# Editing an antibody Fv against a bacterial HMA domain-containing protein

Target, a bacterial HMA domain-containing protein: MLKSIGLEVVGGQRLTCEGCEQRVERLLKTLQGIRQVRAQARNQLIEVLYDAALVEAKAITERLGEIGYHTRVGSST

Starting Fv, with VH and VL each numbered sequentially: VH: EVQLQQSGAELVRPGASVKLSCTASGFTFRYGTMHWVKQRPEQGLEWIGRIDPYDGKTRYAPKFQDKATITADTSSNTAYLQLSSLTSEDTAVYYCTRSSPFGAWRLDYWGQGTTLTVSS VL: DIQMTQTTSSLSASLGDRVTISCRASQDIGGLVNWYQQKPDGTVKLLIYYTDNLHSGVPSRFSGSGSGTDYSLTISNLEQEDIATYFCQQIYDDPYTFGGGTKVEIK

This is the structural model for those sequences.
């Protein structure tokens, strides 16, 4: 089942440029079950489409934390 | 409510250029993504491209890369589609549509469409 | 480019019928498909996104299903207002291509 999660980047390390966006997108796509990722420095949002049978939302947020991005869930639903 | 109001019908001659507009309301325009879609009579929908109004970055389908220019003006909440070197194949209805930061891969609101007729 | 094929261009059904519209992708698209309704007056609305998620305000008689290359839209109880053309769209890779459409008419 495909789910989406919207994450707001908080804390000291922020998305600052297009290169940072692309790095986040590439790294999250290495997790099995990630379908699409969009990271946006202009509003500090990361949206992820994922297969909930293959990956949990916690794994997505932990992966971001491993590369230095502290996030919180931004509810859109 | 989110609304996309498109400019009126256009009748133009081959070889000319035209600029269609799409004025948005009911959401934060600079954070949305604006898309253009072409529909010829008896044919399906064709995605032309998109623009992020915040920084003006665009992406085009390959077949439209030399035909279409998409721009946006955040002060007027308006996206534009310019079509150049018009031929009869450009006769179509053109839709603007949007995606939001929390729904980047779905086109959730559509304008009413603008009919373009290219005739000699 | 990924091609989206709706082999049925037009179908007729009676009010109350269960109607199923098919869409096939030229490659596996992992459930990354949306469905749109275009009314006869040209109005276009999003119905279903990411295979089976119902967009806000869409009646529950609409549903989506599928996986891999094969996807469908189902109307469980056809109503007069459902006269329209239905388009699938893949969102796997740009250009985000549409199917050719399936027009639904009342018998």
């Amino acid at each position: 089942m495909l789910k989406s999660i919207g994450l707001e980047v908080v804390g000291g390390q922020r998305l600052t440029c297009e290169g940072c966006e692309q790095r986040v997108e590439r790294l999250l796509k290495t997790l099995q079950g990630i379908r699409q990722v969009r990271a946006q420095a202009r509003n500090q949002l990361i949206e992820v489409l994922y297969d909930a049978a293959l990956v949990e939302a916690k794994a997505i947020t932990e992966r971001l934390g491993e590369i230095g991005y502290h996030t919180r869930v931004g509810s859109s639903t | 409510e989110v609304q996309l109001q498109q400019s009126g019908a256009e009748l133009v001659r081959p070889g000319a250029s035209v600029k269609l507009s799409c004025t948005a309301s009911g959401f934060t325009f600079r954070y949305g993504t604006m898309h253009w879609v072409k529909q010829r009579p008896e044919q399906g929908l064709e995605w032309i491209g998109r623009i992020d109004p915040y920084d003006g970055k665009t992406r085009y389908a390959p077949k439209f890369q030399d035909k279409a220019t998409i721009t946006a003006d955040t002060s007027s909440n308006t996206a534009y589609l310019q079509l150049s070197s018009l031929t009869s194949e450009d006769t179509a209805v053109y839709y603007c549509t949007r995606s939001s930061p929390f729904g980047a891969w779905r086109l959730d609101y559509w304008g009413q469409g603008t009919t373009l007729t290219v005739s000699s | 480019d990924i091609q989206m094929t709706q082999t049925t261009s037009s179908l007729s059904a009676s009010l109350g019928d269960r109607v199923t519209i098919s869409c096939r992708a030229s490659q596996d698209i992992g459930g990354l498909v949306n469905w749109y309704q275009q009314k006869p007056d040209g109005t276009v609305k999003l119905l279903i996104y990411y295979t089976d998620n119902l967009h806000s305000g869409v009646p529950s008689r609409f549903s989506g299903s599928g996986s891999g290359t094969d996807y469908s839209l189902t109307i469980s109880n056809l109503e007069q207002e459902d006269i329209a053309t239905y388009f699938c769209q893949q969102i796997y890779d740009d250009p985000y291509t549409f199917g050719g459409g399936t027009k639904v008419e009342i018998k």

All structures and binding effects here are computed and would need confirming by experiment.

1. The first candidate is VH Trp105→Gln + VL Ile91→Gln. The tryptophan, in CDR-H3, lies across target Gln36, Val37, Arg38, Glu47 and Leu49, while the isoleucine, in CDR-L3, makes a backbone hydrogen bond to target Gln36. Predicted binding is much weaker, so the starting design remains the parent. The Fv can no longer be placed reliably. Glutamine probably cannot replace the broad indole surface, though either edit could contribute.

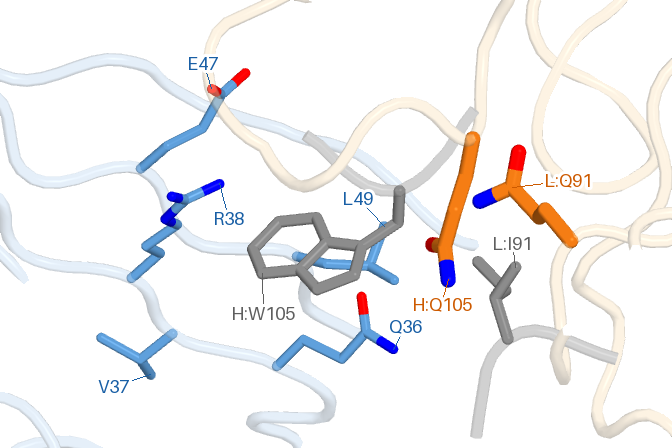
VH Trp105→Gln + VL Ile91→Gln, with old side chains gray, new ones orange, and target Gln36, Val37, Arg38, Glu47 and Leu49 blue. Each close-up shows one of several predicted models, with close polar atoms joined by dashes; the text counts only contacts that most of the models share.

2. Next comes VH Tyr54→Val + VH Pro101→Ile + VL Tyr96→Trp. VH Tyr54 rests against target Arg42, the proline grazes target Gln40, Asn43, Leu45 and Glu47, and VL Tyr96 has no lasting contact. Predicted affinity increases, and this becomes the parent. Valine keeps the arginine contact, isoleucine packs against target Asn43 and Leu45, and VL Leu32 gains target Leu49; the new tryptophan stays unengaged. Better nonpolar packing is plausible, but no edit is isolated.

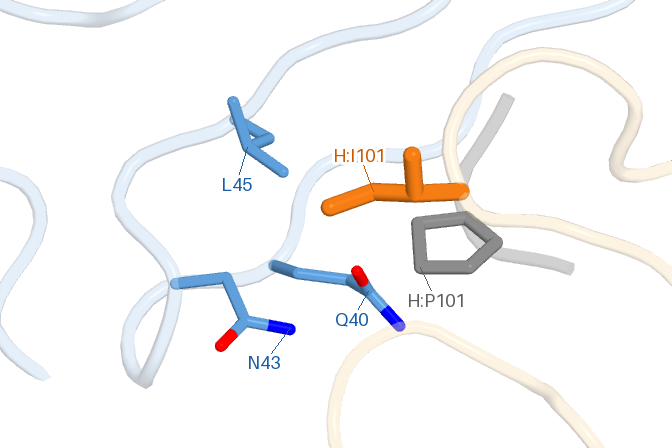
VH Pro101→Ile beside target Gln40, Asn43 and Leu45.

3. In VH Ser100→Lys + VL Tyr92→Ser, the original serine makes no consistent contact, and the tyrosine's backbone bonds to target Gln36. The candidate is a better predicted binder, and both edits carry forward. The bond survives, so it needs no aromatic ring. Lysine finds no partner and VH Tyr31 loses its packing with target Asn43, leaving the gain unexplained.

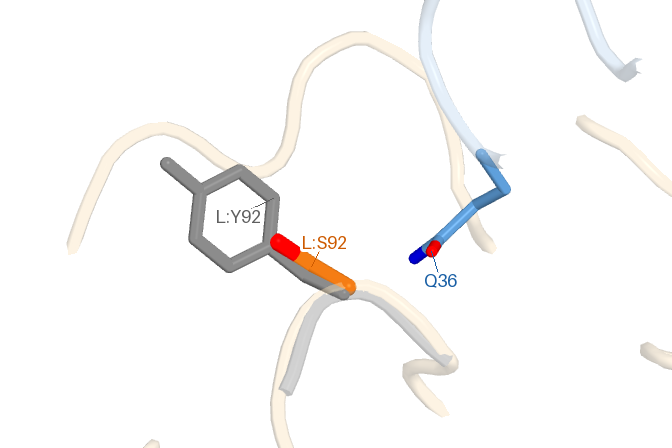
VL Tyr92→Ser beside target Gln36.

4. VH Gly103→Leu + VH Trp105→Leu alters CDR-H3, where the glycine backbone bonds to target Glu47 and the tryptophan covers the neighbouring strand surface. The predicted loss is large, and the parent stays. VH Leu103 keeps the bond and takes over much of the tryptophan's patch, while VH Leu105 disengages. Despite new peripheral contacts, an aliphatic side chain appears to be a poor substitute for the flat ring.

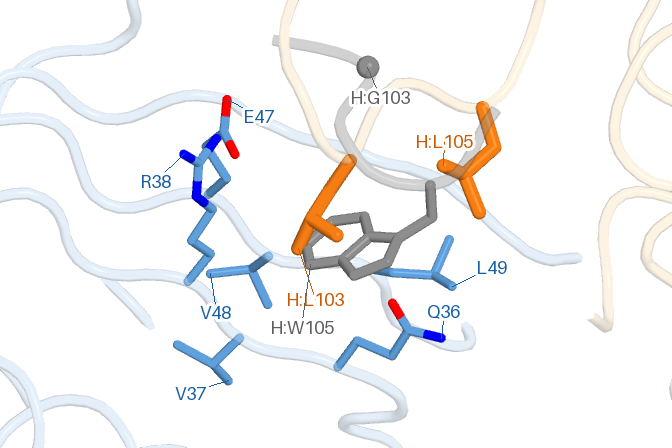
VH Gly103→Leu + VH Trp105→Leu with target Gln36 to Arg38 and Glu47 to Leu49.

5. This candidate combines VH Arg50→Tyr + VL Tyr50→Trp + VL Ile91→Tyr. The arginine sits near the similarly charged target Arg38, the tyrosine covers target Leu2 and Leu49, and the isoleucine backbone bonds to target Gln36. Predicted affinity decreases sharply, and the edits are dropped. No dependable binding arrangement emerges. The two bulkier VL residues may crowd the interface, outweighing any relief of charge repulsion.

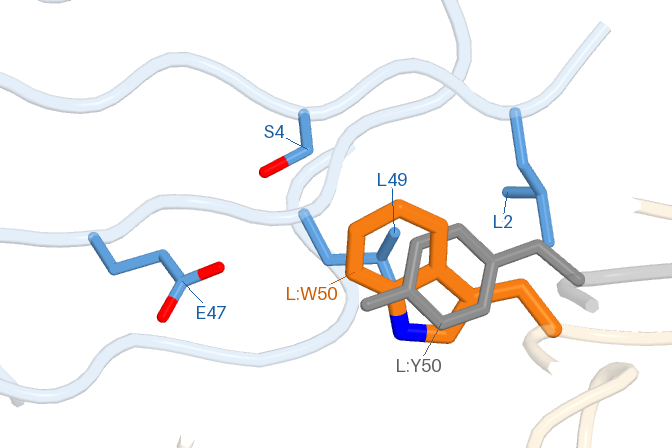
VL Tyr50→Trp near target Leu2, Ser4, Glu47 and Leu49.

6. VH Arg30→Thr + VL Asn53→Ser replaces residues that only brush target Asn43 and Leu2, respectively. The pair is expected to enhance affinity and joins the parent. VH Thr30 makes a backbone hydrogen bond to target Arg42, while VL Ser53 has no regular contact. That bond, or less positive charge near the target arginine, may help, though the serine could also matter.

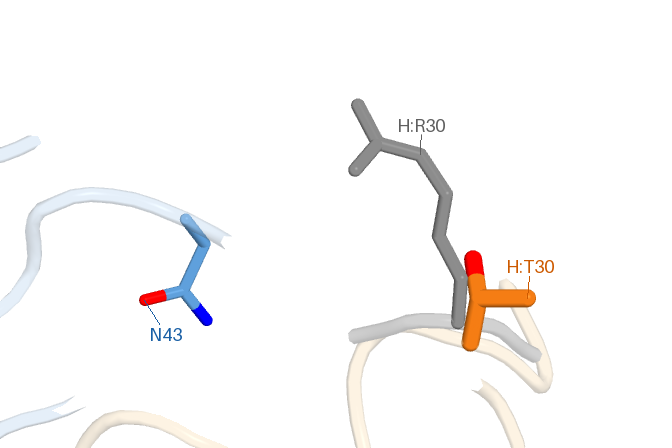
VH Arg30→Thr near target Asn43.

7. With VH Thr33→Ser + VH Gly103→Ala, the edits fall on a threonine lightly touching target Arg38 and the glycine bonded to target Glu47. The result is a far poorer predicted binder, which is set aside. VH residues 103 and 104 both lose their backbone bonds to that glutamate, VH Phe102 gains one, and VH Lys57 loses its salt bridge to target Glu18. The shift suggests that even a methyl group may disturb the loop.

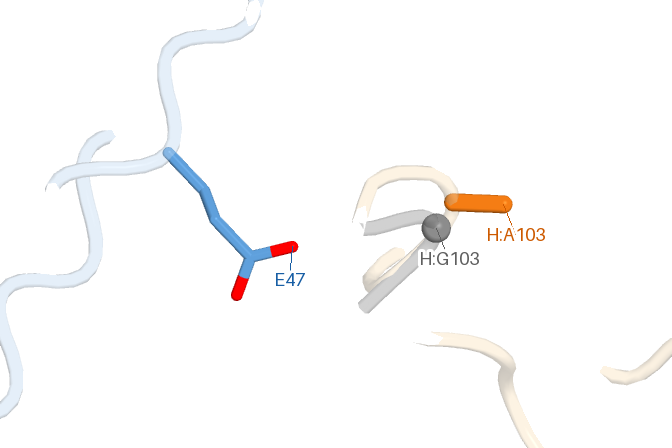
VH Gly103→Ala beside target Glu47.

8. VH Thr30→Arg + VH Ile101→Pro restores two starting residues. In the parent, the threonine backbone bonds to target Arg42, and the isoleucine now only skims the surface around target Asn43 and Leu45. Predicted affinity is essentially unchanged, and the parent is retained. The threonine's bond disappears, but the proline backbone bonds to target Gln40 and VH Asp52 gains a salt bridge to target Arg38. These exchanges may balance, which cautions against crediting either position alone for the earlier gains.

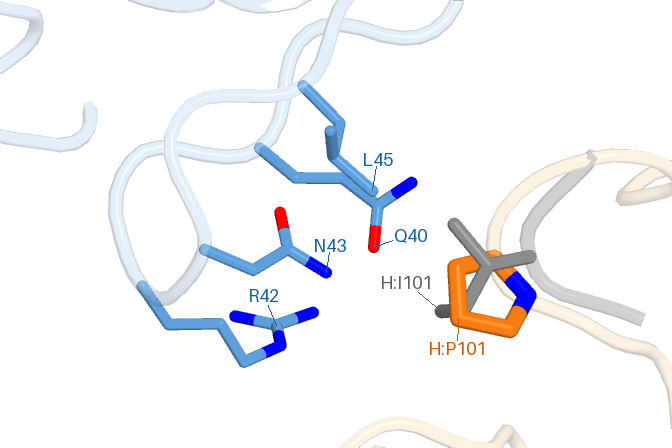
VH Ile101→Pro among target Gln40, Arg42, Asn43 and Leu45.

9. The next edits are VH Tyr31→Thr + VH Asp52→Ala + VL Tyr50→Ala. VH Tyr31 has no settled contact, the aspartate hydrogen-bonds to target Gln40 and pairs with target Arg42, and VL Tyr50 covers target Leu2 and Leu49. Predicted binding is far weaker, leaving the parent in place. Both of the aspartate's polar interactions vanish, and VL Ala50 reaches only target Leu2. New backbone bonds nearby apparently cannot make up for the lost charge pairing and hydrophobic cover.

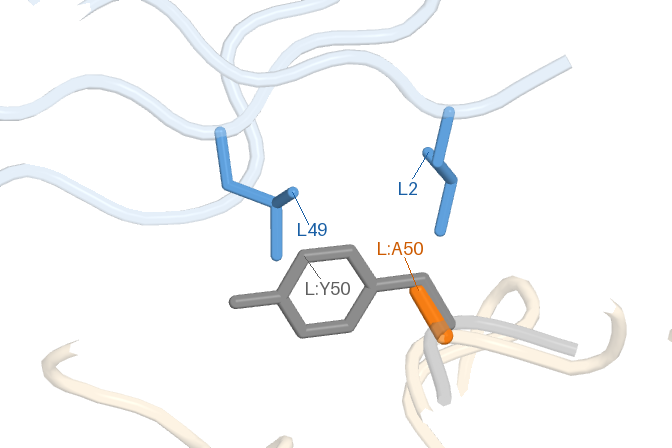
VL Tyr50→Ala beside target Leu2 and Leu49.

10. VH Ala104→Arg + VL Ile91→Asn changes two residues whose backbones bond to target Glu47 and Gln36, respectively; the alanine also sits against target Arg38. This is expected to reduce affinity greatly and is not kept. The modelled complex is too uncertain to read. A long cationic side chain beside the target arginine could bring both crowding and repulsion, although the VL edit may share responsibility.

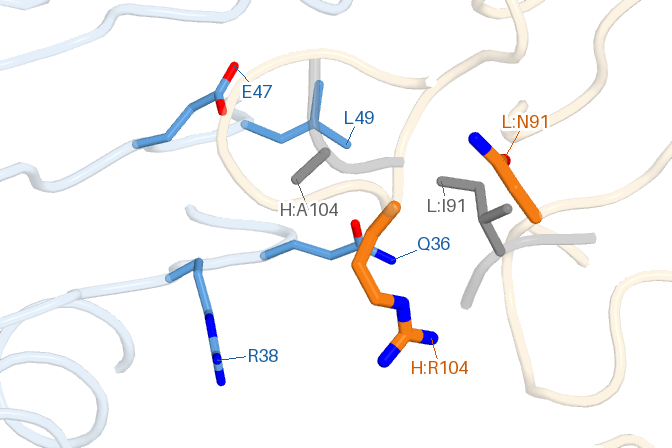
VH Ala104→Arg + VL Ile91→Asn with target Gln36, Arg38, Glu47 and Leu49.

11. In VH Thr30→Ser + VH Asp52→Leu + VH Phe102→Tyr, the threonine and aspartate both engage target Arg42, the latter also target Gln40. The phenylalanine nestles among target Gly6, Leu45, Glu47 and Gly74 to Ser76. A large predicted loss follows, so the parent stands. Serine loses the backbone bond, leucine offers only packing against target Gln40, and tyrosine loses target Glu47 and Ser76. The missing salt bridge and the added ring hydroxyl are both plausible costs.

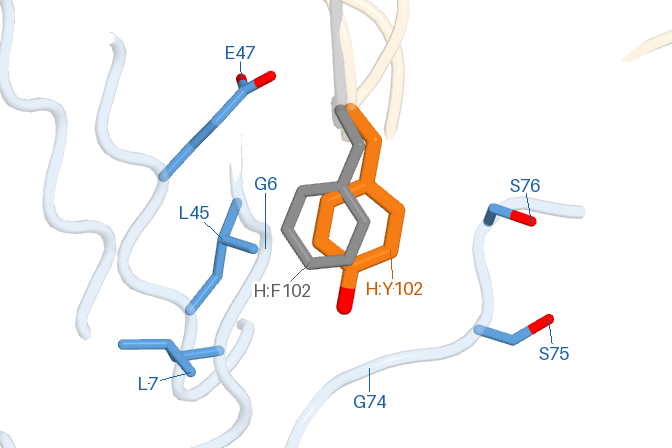
VH Phe102→Tyr among target Gly6, Leu45, Glu47 and Gly74 to Ser76.

12. VH Val54→Met + VH Lys57→Tyr + VH Ile101→Glu replaces the valine against target Arg42, the lysine paired with target Glu18, and the isoleucine skimming target Leu45 and its neighbours. Predicted affinity decreases steeply, and the candidate is discarded. Methionine keeps the arginine contact, tyrosine makes no stable contact, and glutamate lies against target Leu45. Losing a salt bridge while putting a carboxylate on a nonpolar surface probably accounts for this.

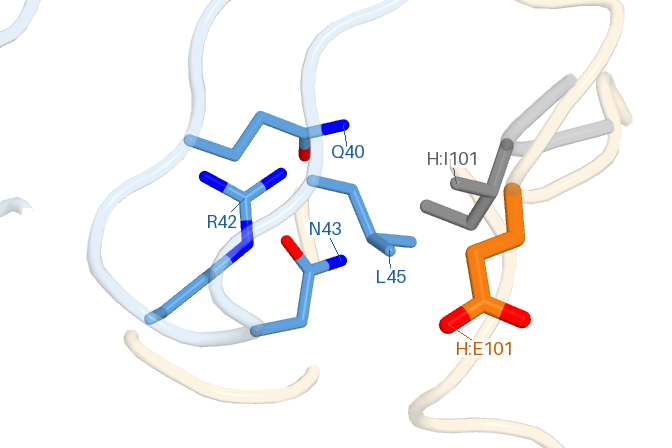
VH Ile101→Glu among target Gln40, Arg42, Asn43 and Leu45.

13. Three aromatics change in VH Tyr31→Pro + VH Trp105→Leu + VL Tyr50→Ser. The first has no persistent contact, the tryptophan spans the target strands, and VL Tyr50 covers target Leu2 and Leu49. This is a much poorer predicted binder, and the parent is unchanged. No well-defined complex results, plausibly because both rings around target Leu49 are gone, though proline could also distort CDR-H1.

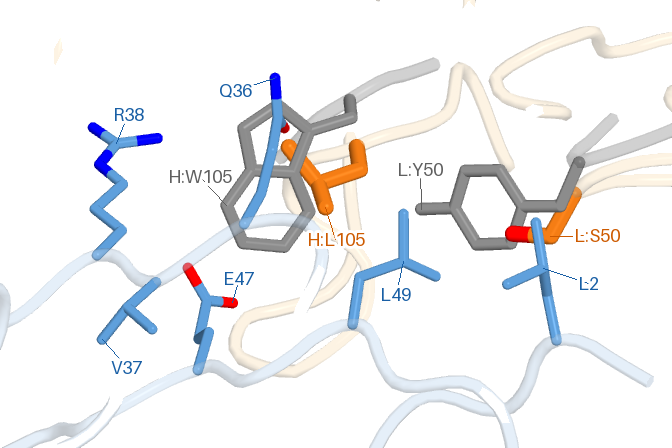
VH Trp105→Leu + VL Tyr50→Ser with target Leu2, Gln36 to Arg38, Glu47 and Leu49.

14. VH Tyr31→Asn + VL Gly30→Arg replaces the same unengaged tyrosine and a CDR-L1 glycine whose backbone bonds to target Arg35. Predicted binding is stronger, making this the parent. Asparagine remains unengaged, while VL Arg30 packs along target Arg35 despite their like charges. Arginines can associate through their aliphatic stems or flat guanidinium groups, so the added packing may outweigh repulsion. The two edits' contributions are not separated.

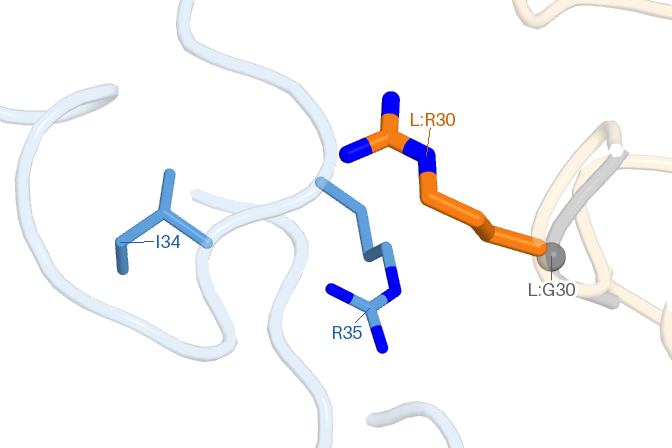
VL Gly30→Arg beside target Ile34 and Arg35.

15. In VH Val54→Gln + VH Trp105→His + VL Arg30→Gln, the old residues touch target Arg42, the central strand patch and target Arg35, respectively. Predicted affinity decreases greatly, so none is adopted. Both glutamines preserve the packing, but histidine holds only target Gln36 and Leu49, giving up target Val37, Arg38 and Glu47. Ring size therefore seems to matter, although VH Asp52 also loses its bond to target Gln40.

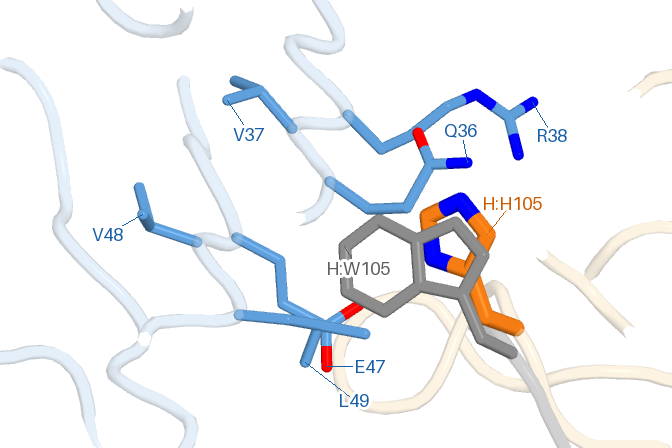
VH Trp105→His over target Gln36 to Arg38 and Glu47 to Leu49.

16. VH Gly103→Glu + VL Tyr50→Asn changes the glycine bonded to target Glu47 and the tyrosine over target Leu2 and Leu49. The predicted loss is large, and the parent is kept. Asparagine still touches both leucines, but the backbone bonding to target Glu47 moves from VH residues 103 and 104 to VH Phe102, as in candidate 7. Loop distortion is again likely, perhaps compounded by neighbouring carboxylates.

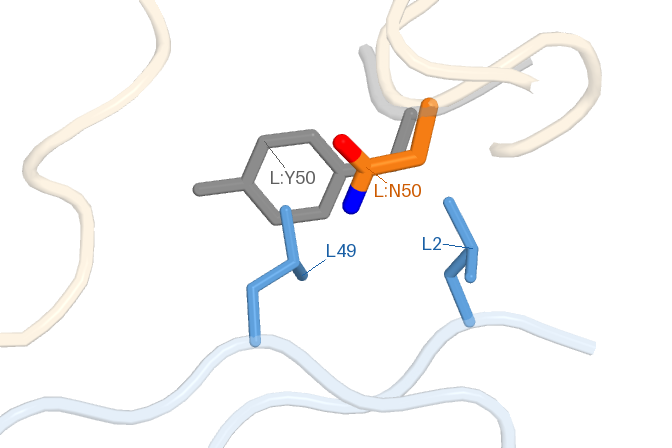
VL Tyr50→Asn beside target Leu2 and Leu49.

The best design is candidate 14, a far better predicted binder than the start. It carries VH Arg30→Thr + Tyr31→Asn + Tyr54→Val + Ser100→Lys + Pro101→Ile, and VL Gly30→Arg + Asn53→Ser + Tyr92→Ser + Tyr96→Trp.

Final Fv: VH: EVQLQQSGAELVRPGASVKLSCTASGFTFTNGTMHWVKQRPEQGLEWIGRIDPVDGKTRYAPKFQDKATITADTSSNTAYLQLSSLTSEDTAVYYCTRSKIFGAWRLDYWGQGTTLTVSS VL: DIQMTQTTSSLSASLGDRVTISCRASQDIRGLVNWYQQKPDGTVKLLIYYTDSLHSGVPSRFSGSGSGTDYSLTISNLEQEDIATYFCQQISDDPWTFGGGTKVEIK

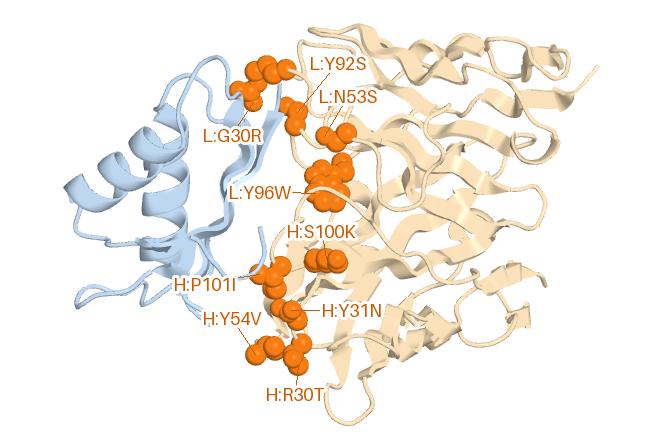
The final complex, with the target pale blue, the binder pale orange and side chains that differ from the start as orange spheres.

Against this target, the predictions favor aromatic cover of the exposed strands: VH Trp105 across target Gln36 to Arg38, Glu47 and Leu49, VH Phe102 beside target Gly6 and Leu45, and VL Tyr50 over target Leu2 and Leu49. They favor the tiny VH Gly103 and Ala104, whose backbones bond to target Glu47. VL residues 91 and 92 offer their backbones to target Gln36, with isoleucine preferred at the former and serine sufficient at the latter.

Around this core, the predictions favor VH Asp52 opposite target Arg42 and VH Lys57 opposite target Glu18. There is more freedom at the rim, where VH Thr30, VH Val54, VH Ile101 and VL Arg30 all find contacts. They disfavor shrinking VH Trp105, enlarging VH residues 103 or 104, replacing VL Tyr50 or Ile91, and removing either salt bridge. Because every candidate combines edits, these preferences are inferences, firmest where different replacements at one position repeatedly accompany a predicted loss.